Side-chain changes at a nanobody interface with a bacterial GIY-YIG domain protein

The starting design was a 114-residue nanobody (VHH) directed at a bacterial GIY-YIG domain-containing protein. All structures and outcomes described here were computed, with effects on binding inferred from predicted complexes and none measured.

Target sequence: MFYLYILYSTKNGRYYVGSCENINKRLRQHNLGLVRSTKFYLPWKIVYTEEYKTLSEARKREYQVKSWKKRVAIEKLINGLNLKKSRIHDSD

Starting nanobody: QVQLVESGGGLVQVGGSLRLSCVVSGSISSSNIMGWYRQAPGKRREMVADIFSNGLAIYAGSVKGRFTISRDNAKKTSYLQMNNVKPEDTGVYYCRLGSSDIYWGQGTQVTVSS

In silico complex, binder last:
């Protein structure tokens, strides 16, 4: 399985959107300072994930979410999906 | 039109406890993030804790295990419970709301004395 994920910086409240195969390994890479775009805002925490069968699907979603370019849009996704996951699961 | 009002700041002794409150007035999206940030003299404002509408709480490493953020969505209120406070916790504490925009309170002073 492949993932779209969103990180939240505990240093300054920034979001980072990415995709990967192994979320825990990728989070460790971020928090070890091995990722150039995120190394100045350590530490990071995972606040949102979406699961996909292929990396291509996860990357397409990553680009879509990044295209929003607005903090409030990311926050709506994070808050809505947790409730939506629970309610979608219940309604499925 | 959206206003944030902090309360509960003051003087607290090292190792003591203090509870901050922030009430949001005005119309806001139910999908939002409430938080507490702080600024010590000569330093930049830093995140202390954030809590999402779904209850997910995020903490700065320096306060994890000592501070607890919570929220009451019906009252549009966030709380910061500060336990085992240290001198480095001294500063102005600002309530923050992320909604359709970013809103800040006026700040409340917390002073930790020995």
């Amino acid at each position: 399985m492949f993932y779209l994920y969103i990180l939240y910086s505990t240093k300054n409240g920034r979001y980072y959107v990415g995709s990967c195969e192994n979320i825990n390994k990728r989070l460790r890479q971020h928090n070890l300072g091995l990722v150039r775009s995120t190394k100045f805002y350590l530490p990071w925490k995972i606040v949102y994930t979406e699961e996909y069968k292929t990396l291509s699907e996860a990357r397409k979603r990553e680009y879509q979410v990044k295209s929003w370019k607005k903090r409030v849009a990311i926050e709506k996704l994070i808050n809505g999906l947790n409730l939506k996951k629970s309610r979608i699961h219940d309604s499925d | 039109q959206v206003q944030l009002v902090e309360s509960g700041g003051g003087l607290v002794q090292v190792g003591g406890s203090l509870r901050l409150s922030c009430v949001v007035s005005g119309s806001i999206s139910s999908s939002n993030i409430m938080g507490w940030y702080r600024q010590a003299p000569g330093k930049r404002r830093e995140m202390v804790a954030d809590i999402f509408s779904n209850g997910l709480a995020i903490y700065a490493g320096s306060v994890k295990g000592r501070f607890t953020i919570s929220r009451d969505n019906a009252k549009k209120t966030s709380y910061l419970q500060m336990n085992n406070v240290k001198p480095e916790d001294t500063g102005v504490y600002y309530c923050r709301l992320g909604s359709s925009d970013i809103y800040w309170g006026q700040g409340t002073q917390v002073t930790v004395s020995s």

Residues are numbered sequentially along each chain, not by an antibody scheme. The nanobody lay across the target's strands and an adjoining helix, mainly through CDR2. In that loop, Asp50 hydrogen-bonded to target Tyr8, while Phe52, Leu56 and Ile58 gathered around target Val47. The backbones of binder Asn32 and Ser53 hydrogen-bonded to target Asn79, and Ile102 of CDR3 rested on target Arg71. Each change was made in the nanobody and compared with the incumbent, the best design up to that point.

Ile33→Val, in CDR1, left the modelled interface about as good as before. Isoleucine had touched target Tyr8 and Glu75, whereas the shorter valine reached only Glu75, and binder Phe52 picked up target Tyr15. The extra methyl group seemed to matter little, and the starting design remained the incumbent.

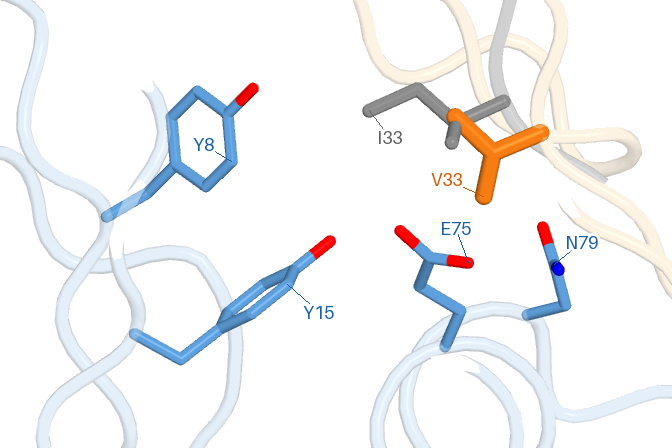
Ile33→Val near target Tyr8, Tyr15, Glu75 and Asn79, with the old side chain in gray, the new one in orange and target residues in blue. Throughout, dashed lines are the polar contacts of just the one model drawn; only those that persist from model to model count as bonds in the text.

Asn54→Ser, in CDR2, gave a poorer predicted binder and was dropped. The asparagine had only grazed target Ile78 and Asn79, yet the serine variant could not be placed reliably on the target. Such light contacts did not explain the loss.

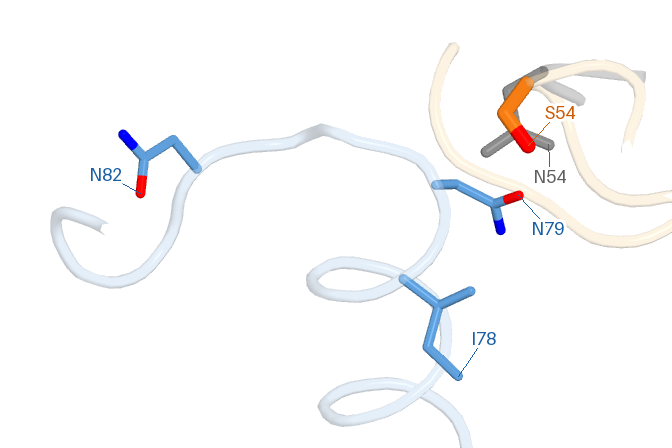
Asn54→Ser beside target Ile78, Asn79 and Asn82.

With Gly98→Tyr in CDR3, the modelled interface deteriorated. Glycine had made only marginal contact with target Glu75, and the variant had no dependable binding mode. An aromatic ring may have crowded the helix, or the loop may have needed glycine's flexibility. Gly98 was kept.

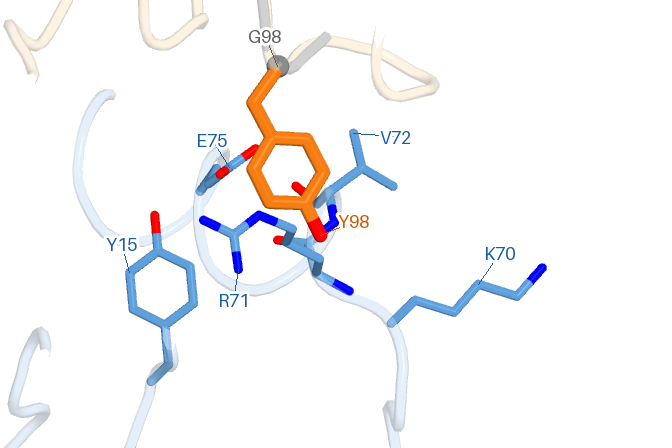
Gly98→Tyr, laid onto the earlier pose, near target Tyr15, Arg71 and Glu75.

Ser53→Gly, in CDR2, produced a better predicted binder and became the incumbent. The hydrogen bond to target Asn79 survived, since it came from the backbone. Binder Ser31 added another backbone bond to Asn79, and Phe52 gained contact with target Tyr15. Removing the side chain probably let the loop settle more closely against the helix.

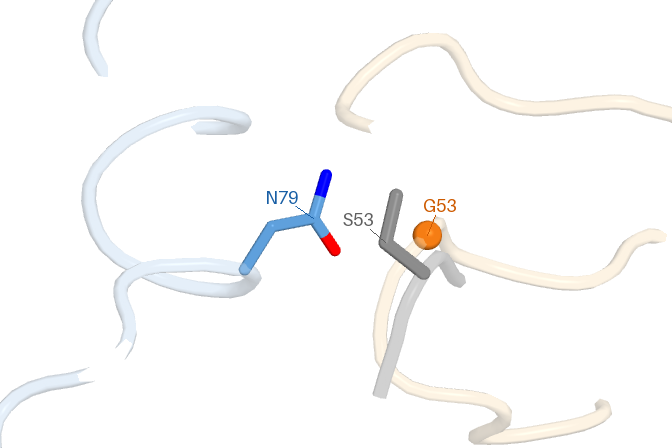
Ser53→Gly next to target Asn79.

The modelled interface improved with Ile58→Val, also in CDR2, and the change was carried forward. Isoleucine had lain against target Tyr8, Lys45 and Val47; valine kept the first two and exchanged Val47 for Thr10. Binder Lys64 was also no longer close to target Lys45. A snugger fit and less repulsion between the lysines may both have contributed.

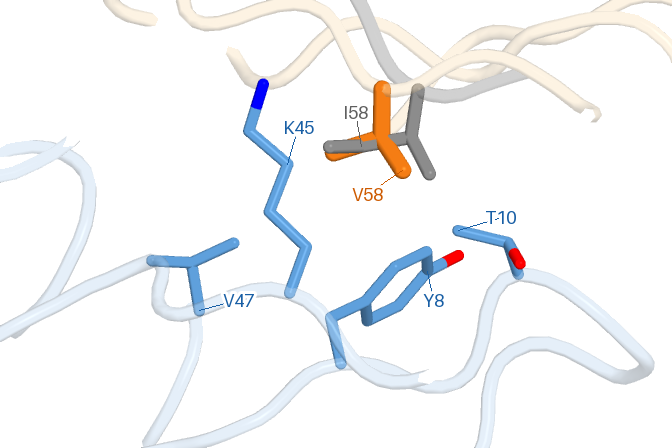
Ile58→Val among target Tyr8, Thr10, Lys45 and Val47.

Gly53→Arg, Leu56→Phe and Val58→Trp together made a far poorer predicted binder, which was set aside. The original residues had engaged target Asn79, Val47 and the surface around Tyr8, respectively, but the variant yielded no credible pose. Three enlargements in CDR2 plausibly overfilled the interface, although none could be blamed individually.

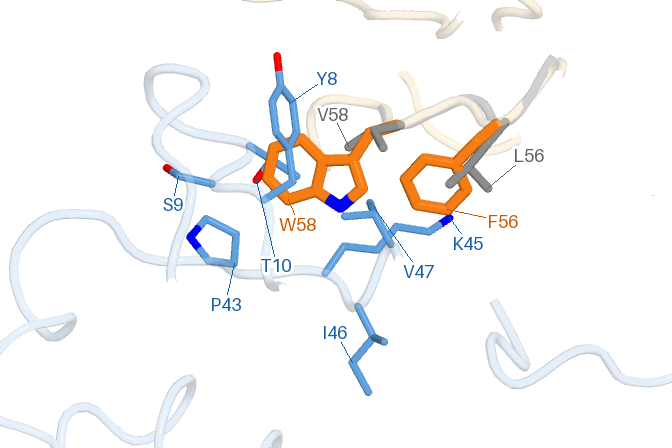
Val58→Trp and Leu56→Phe, laid onto the earlier pose, near target Tyr8, Thr10, Lys45 and Val47.

When Asp50→Asn and Tyr59→Asn in CDR2 were combined with Ser99→Ala in CDR3, the modelled interface deteriorated sharply, and the incumbent stood. Asp50 had hydrogen-bonded to target Tyr8, Tyr59 had brushed target Thr10, and Ser99 had touched target Arg71 and bonded to Glu75. The variant's placement was too uncertain to show whether the lost charge, ring or hydroxyl mattered most.

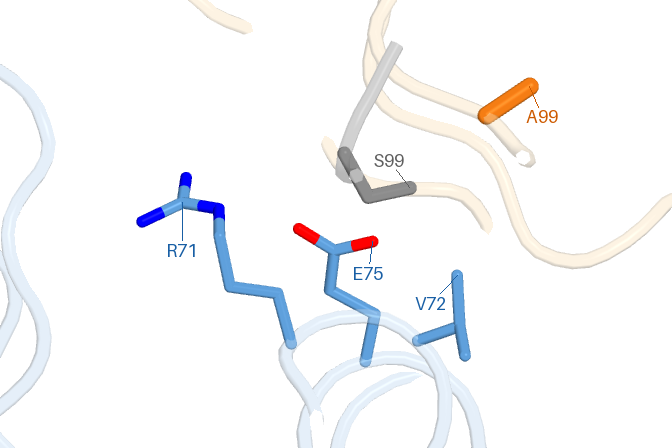
Ser99→Ala, laid onto the earlier pose, beside target Arg71, Val72 and Glu75.

Asp50→Thr on its own was a poorer predicted binder and was not retained. Like aspartate, threonine both packed against target Tyr8 and hydrogen-bonded to it. The differences lay elsewhere: binder Ile33 left Tyr8, binder Asn54 lost its contacts with target Asn79, and binder Lys64 again approached target Lys45. Preserving the local bond was evidently not enough to preserve the surrounding fit.

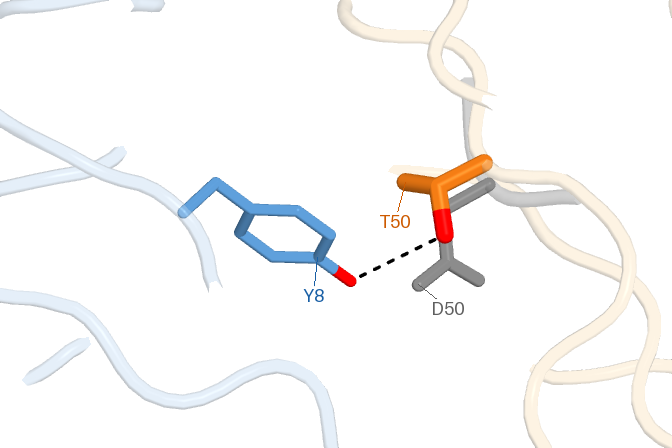
Asp50→Thr against target Tyr8.

Phe52→Tyr, in CDR2, caused a large deterioration in the modelled interface and was rejected. Phenylalanine had nestled among target Tyr8, Tyr15, Val47 and Ile78, whereas no reliable complex emerged with tyrosine. This largely nonpolar site probably accommodated the added hydroxyl badly.

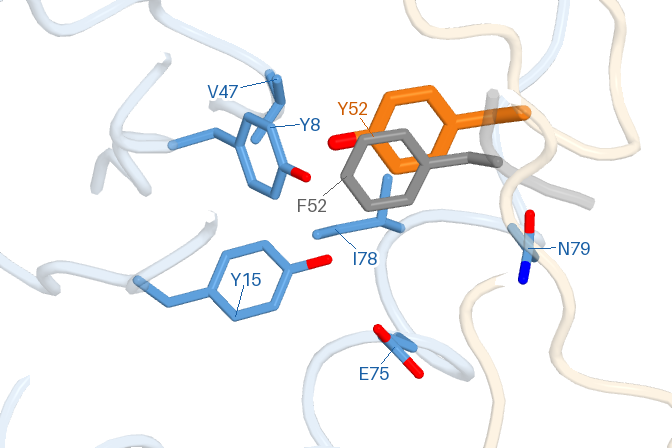
Phe52→Tyr among target Tyr8, Tyr15, Val47 and Ile78.

A far poorer predicted binder resulted from Ala57→Trp in CDR2, so alanine stayed. It had hydrogen-bonded to target Lys45 through its backbone, which tryptophan could in principle also do, but the variant lacked a convincing pose. The contacts offered no direct explanation; the bulky ring may have disturbed the loop itself.

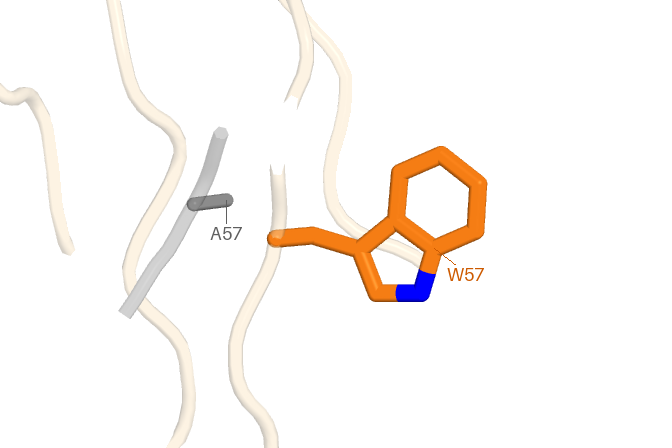
Ala57→Trp, with no target residue close enough to be drawn.

Tyr59→Arg improved the modelled interface, and this design became the incumbent. Tyrosine had scarcely reached target Thr10. Arginine formed salt bridges with Asp90 and Asp92 in the target's C-terminal tail and packed against Asp92, while binder Leu56 gained target Leu83 and Ile88. The long, positive side chain appeared to draw the acidic tail into the interface.

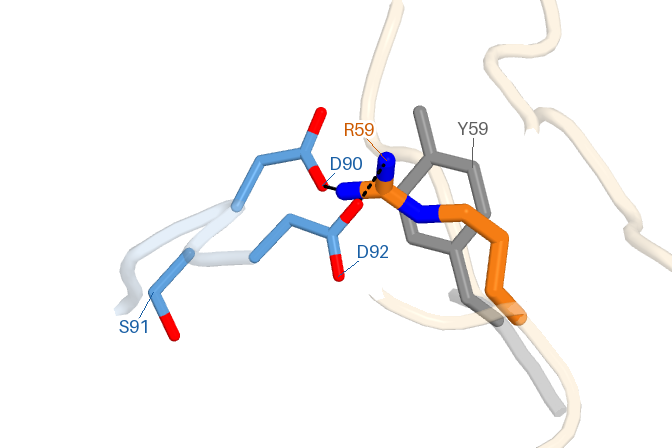
Tyr59→Arg beside target Asp90, Ser91 and Asp92.

The combination of Asp50→Asn, Val58→Ser and Ser99→Asn was a much poorer predicted binder and was discarded. In the incumbent, Asp50 and Val58 both met target Tyr8, and Ser99 hydrogen-bonded to target Arg71 and Glu75. The variant found no well-defined position. Weaker nonpolar packing at position 58 was one possible cause, but the three effects could not be separated.

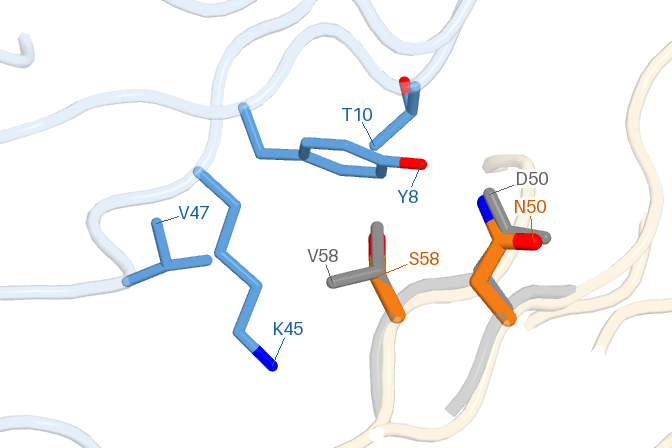
Val58→Ser and Asp50→Asn, laid onto the earlier pose, near target Tyr8, Thr10, Lys45 and Val47.

The modelled interface deteriorated with Asp50→Ala, leaving the incumbent in place. Alanine still touched target Tyr8 but could not hydrogen-bond to it. It probably gave up the polar interaction without supplying enough nonpolar surface in return.

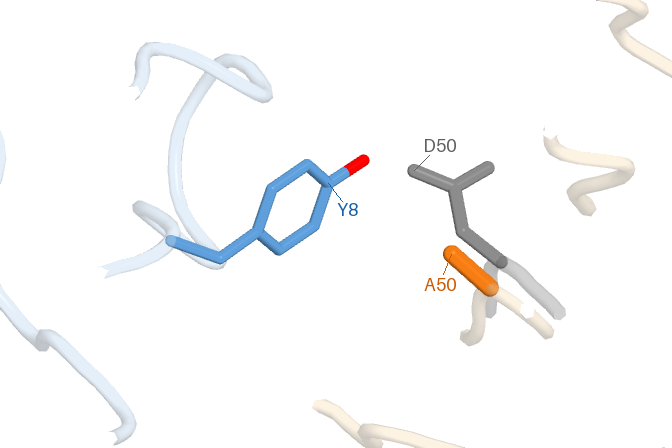
Asp50→Ala against target Tyr8.

Phe52→Tyr, now made with Arg59 present, again gave a far poorer predicted binder and was dropped. This time a pose was obtained, in which tyrosine hydrogen-bonded to target Tyr15 and touched Tyr15, Ile78 and Asn79. It had lost phenylalanine's contacts with target Tyr8 and Val47, however, and binder Val58 no longer met target Thr10. The new bond apparently did not repay the packing it displaced.

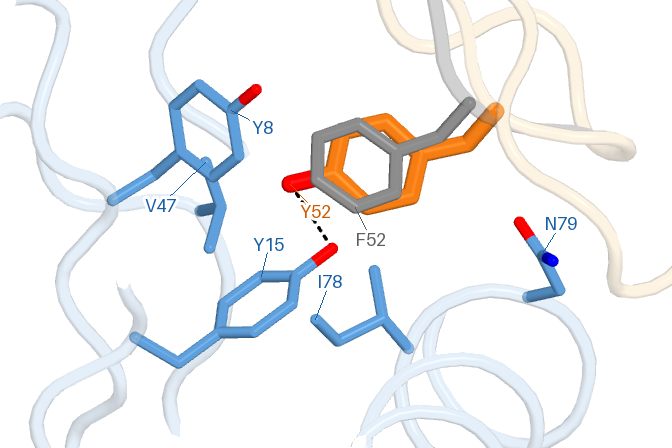
Phe52→Tyr near target Tyr8, Tyr15, Val47, Ile78 and Asn79.

With Leu56→Gln the modelled interface deteriorated markedly, and leucine was kept. It had spanned target Val47, Leu83 and Ile88. Glutamine held on to Val47 and hydrogen-bonded to its backbone, but lost the other two. Binder Asn54 also lost its bond to target Leu81, and binder Arg59 its packing on target Asp92. A polar amide seemed unable to hold this hydrophobic cluster together.

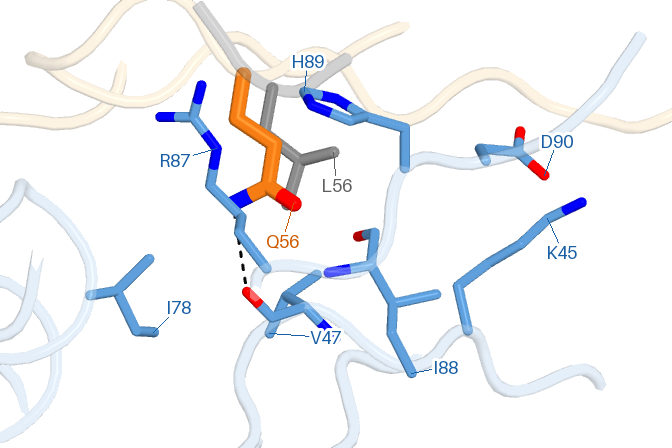
Leu56→Gln near target Val47, Ile78 and Ile88.

Asn54→Met yielded a far poorer predicted binder and was not adopted. By this stage the asparagine hydrogen-bonded to the backbone of target Ile78 and Leu81 and lay against Asn79 and Leu83. The methionine variant could not be docked with confidence. Its side chain has no hydrogen-bond donor, so it presumably could not satisfy the backbone groups at the end of the helix.

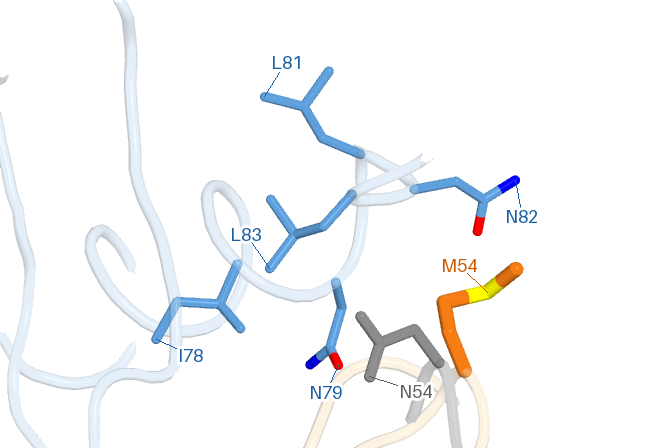
Asn54→Met beside target Ile78, Asn79, Leu81 and Leu83.

After Ile33→Trp the modelled interface deteriorated severely, and the incumbent was unchanged. Isoleucine had rested on target Glu75, while tryptophan left the complex without a trustworthy pose. Given that valine had been tolerated here, the position probably had room for a small branched residue but not for an indole ring.

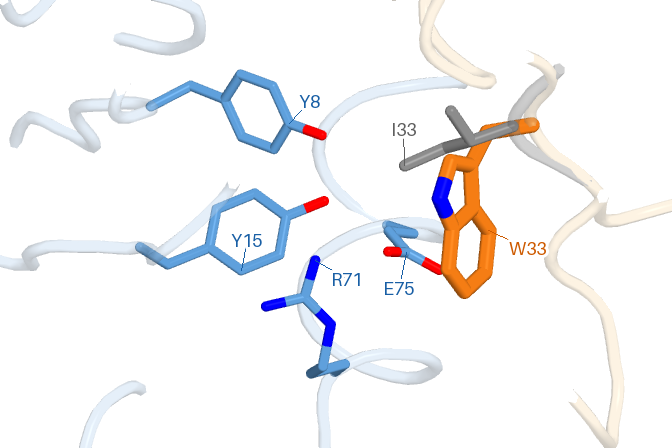
Ile33→Trp, laid onto the earlier pose, near target Tyr8, Tyr15, Arg71 and Glu75.

Ser31→Met in CDR1, together with Asp50→Val and Arg59→Lys, gave a better predicted binder that became the incumbent. Methionine made no persistent target contact where serine had bonded to Asn79, but binder Asn32 gained a backbone bond to that residue and packing on target Glu75. Valine lay against target Tyr8 without a hydrogen bond, and lysine kept the salt bridge to target Asp92 but not to Asp90. Binder Val58 lost target Thr10, and Ser99 lost its packing on target Arg71 and its bond to Glu75. With so many losses, the contacts did not readily explain the gain. Valine may have covered Tyr8 better than alanine or threonine had, but no change was isolated.

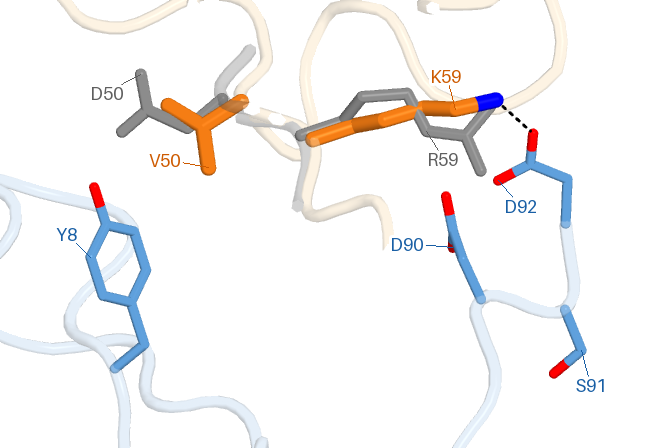
Arg59→Lys and Asp50→Val, with target Tyr8, Asp90, Ser91 and Asp92.

Asn54→Phe made a much poorer predicted binder and was rejected. Phenylalanine touched target Ile78 and Asn79 and bonded to Asn79 through its backbone, but asparagine's bonds to the Ile78 and Leu81 backbone were gone. The pose shifted, and binder Ile33 and Phe52 both came away from target Tyr8. Together with the serine and methionine results, this suggested that the site needed both the reach and the amide of asparagine.

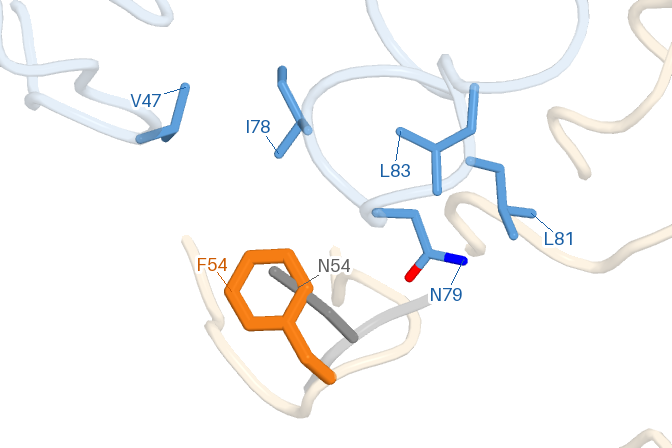
Asn54→Phe near target Ile78, Asn79, Leu81 and Leu83.

The best design overall therefore carried Ser31→Met, Asp50→Val, Ser53→Gly, Ile58→Val and Tyr59→Lys. It was a far better predicted binder than the starting nanobody, and its interface was modelled with confidence.

Final nanobody: QVQLVESGGGLVQVGGSLRLSCVVSGSISSMNIMGWYRQAPGKRREMVAVIFGNGLAVKAGSVKGRFTISRDNAKKTSYLQMNNVKPEDTGVYYCRLGSSDIYWGQGTQVTVSS

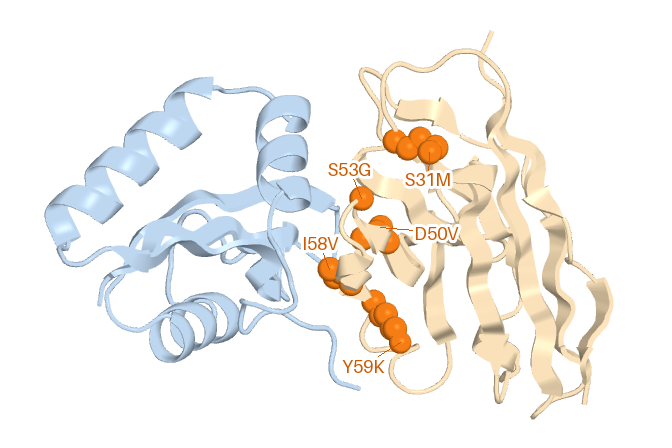
The final complex, with the target in pale blue, the binder in pale orange and side chains that differ from the start as orange spheres.

The predictions favored an interface carried by CDR2, with a compact hydrophobic core. Binder Phe52 suited the site formed by target Tyr8, Tyr15, Val47 and Ile78, binder Leu56 linked target Val47 to Leu83 and Ile88, and binder Val58 covered target Tyr8 and Lys45. At binder position 50, facing Tyr8, aspartate outperformed threonine and alanine, while valine succeeded only as part of a combination. Around this core, the models preferred glycine at 53 for a backbone bond to target Asn79, asparagine at 54 for the backbone of target Ile78 and Leu81, and a positive side chain at 59 for target Asp92. Binder Asn32 held target Glu75 and Asn79, and CDR3 supported the edge at target Arg71. The predictions disfavored large aromatic residues at binder positions 33, 57 and 98, every tested replacement of Asn54, and polar groups at 52 or 56, even when these formed a new hydrogen bond.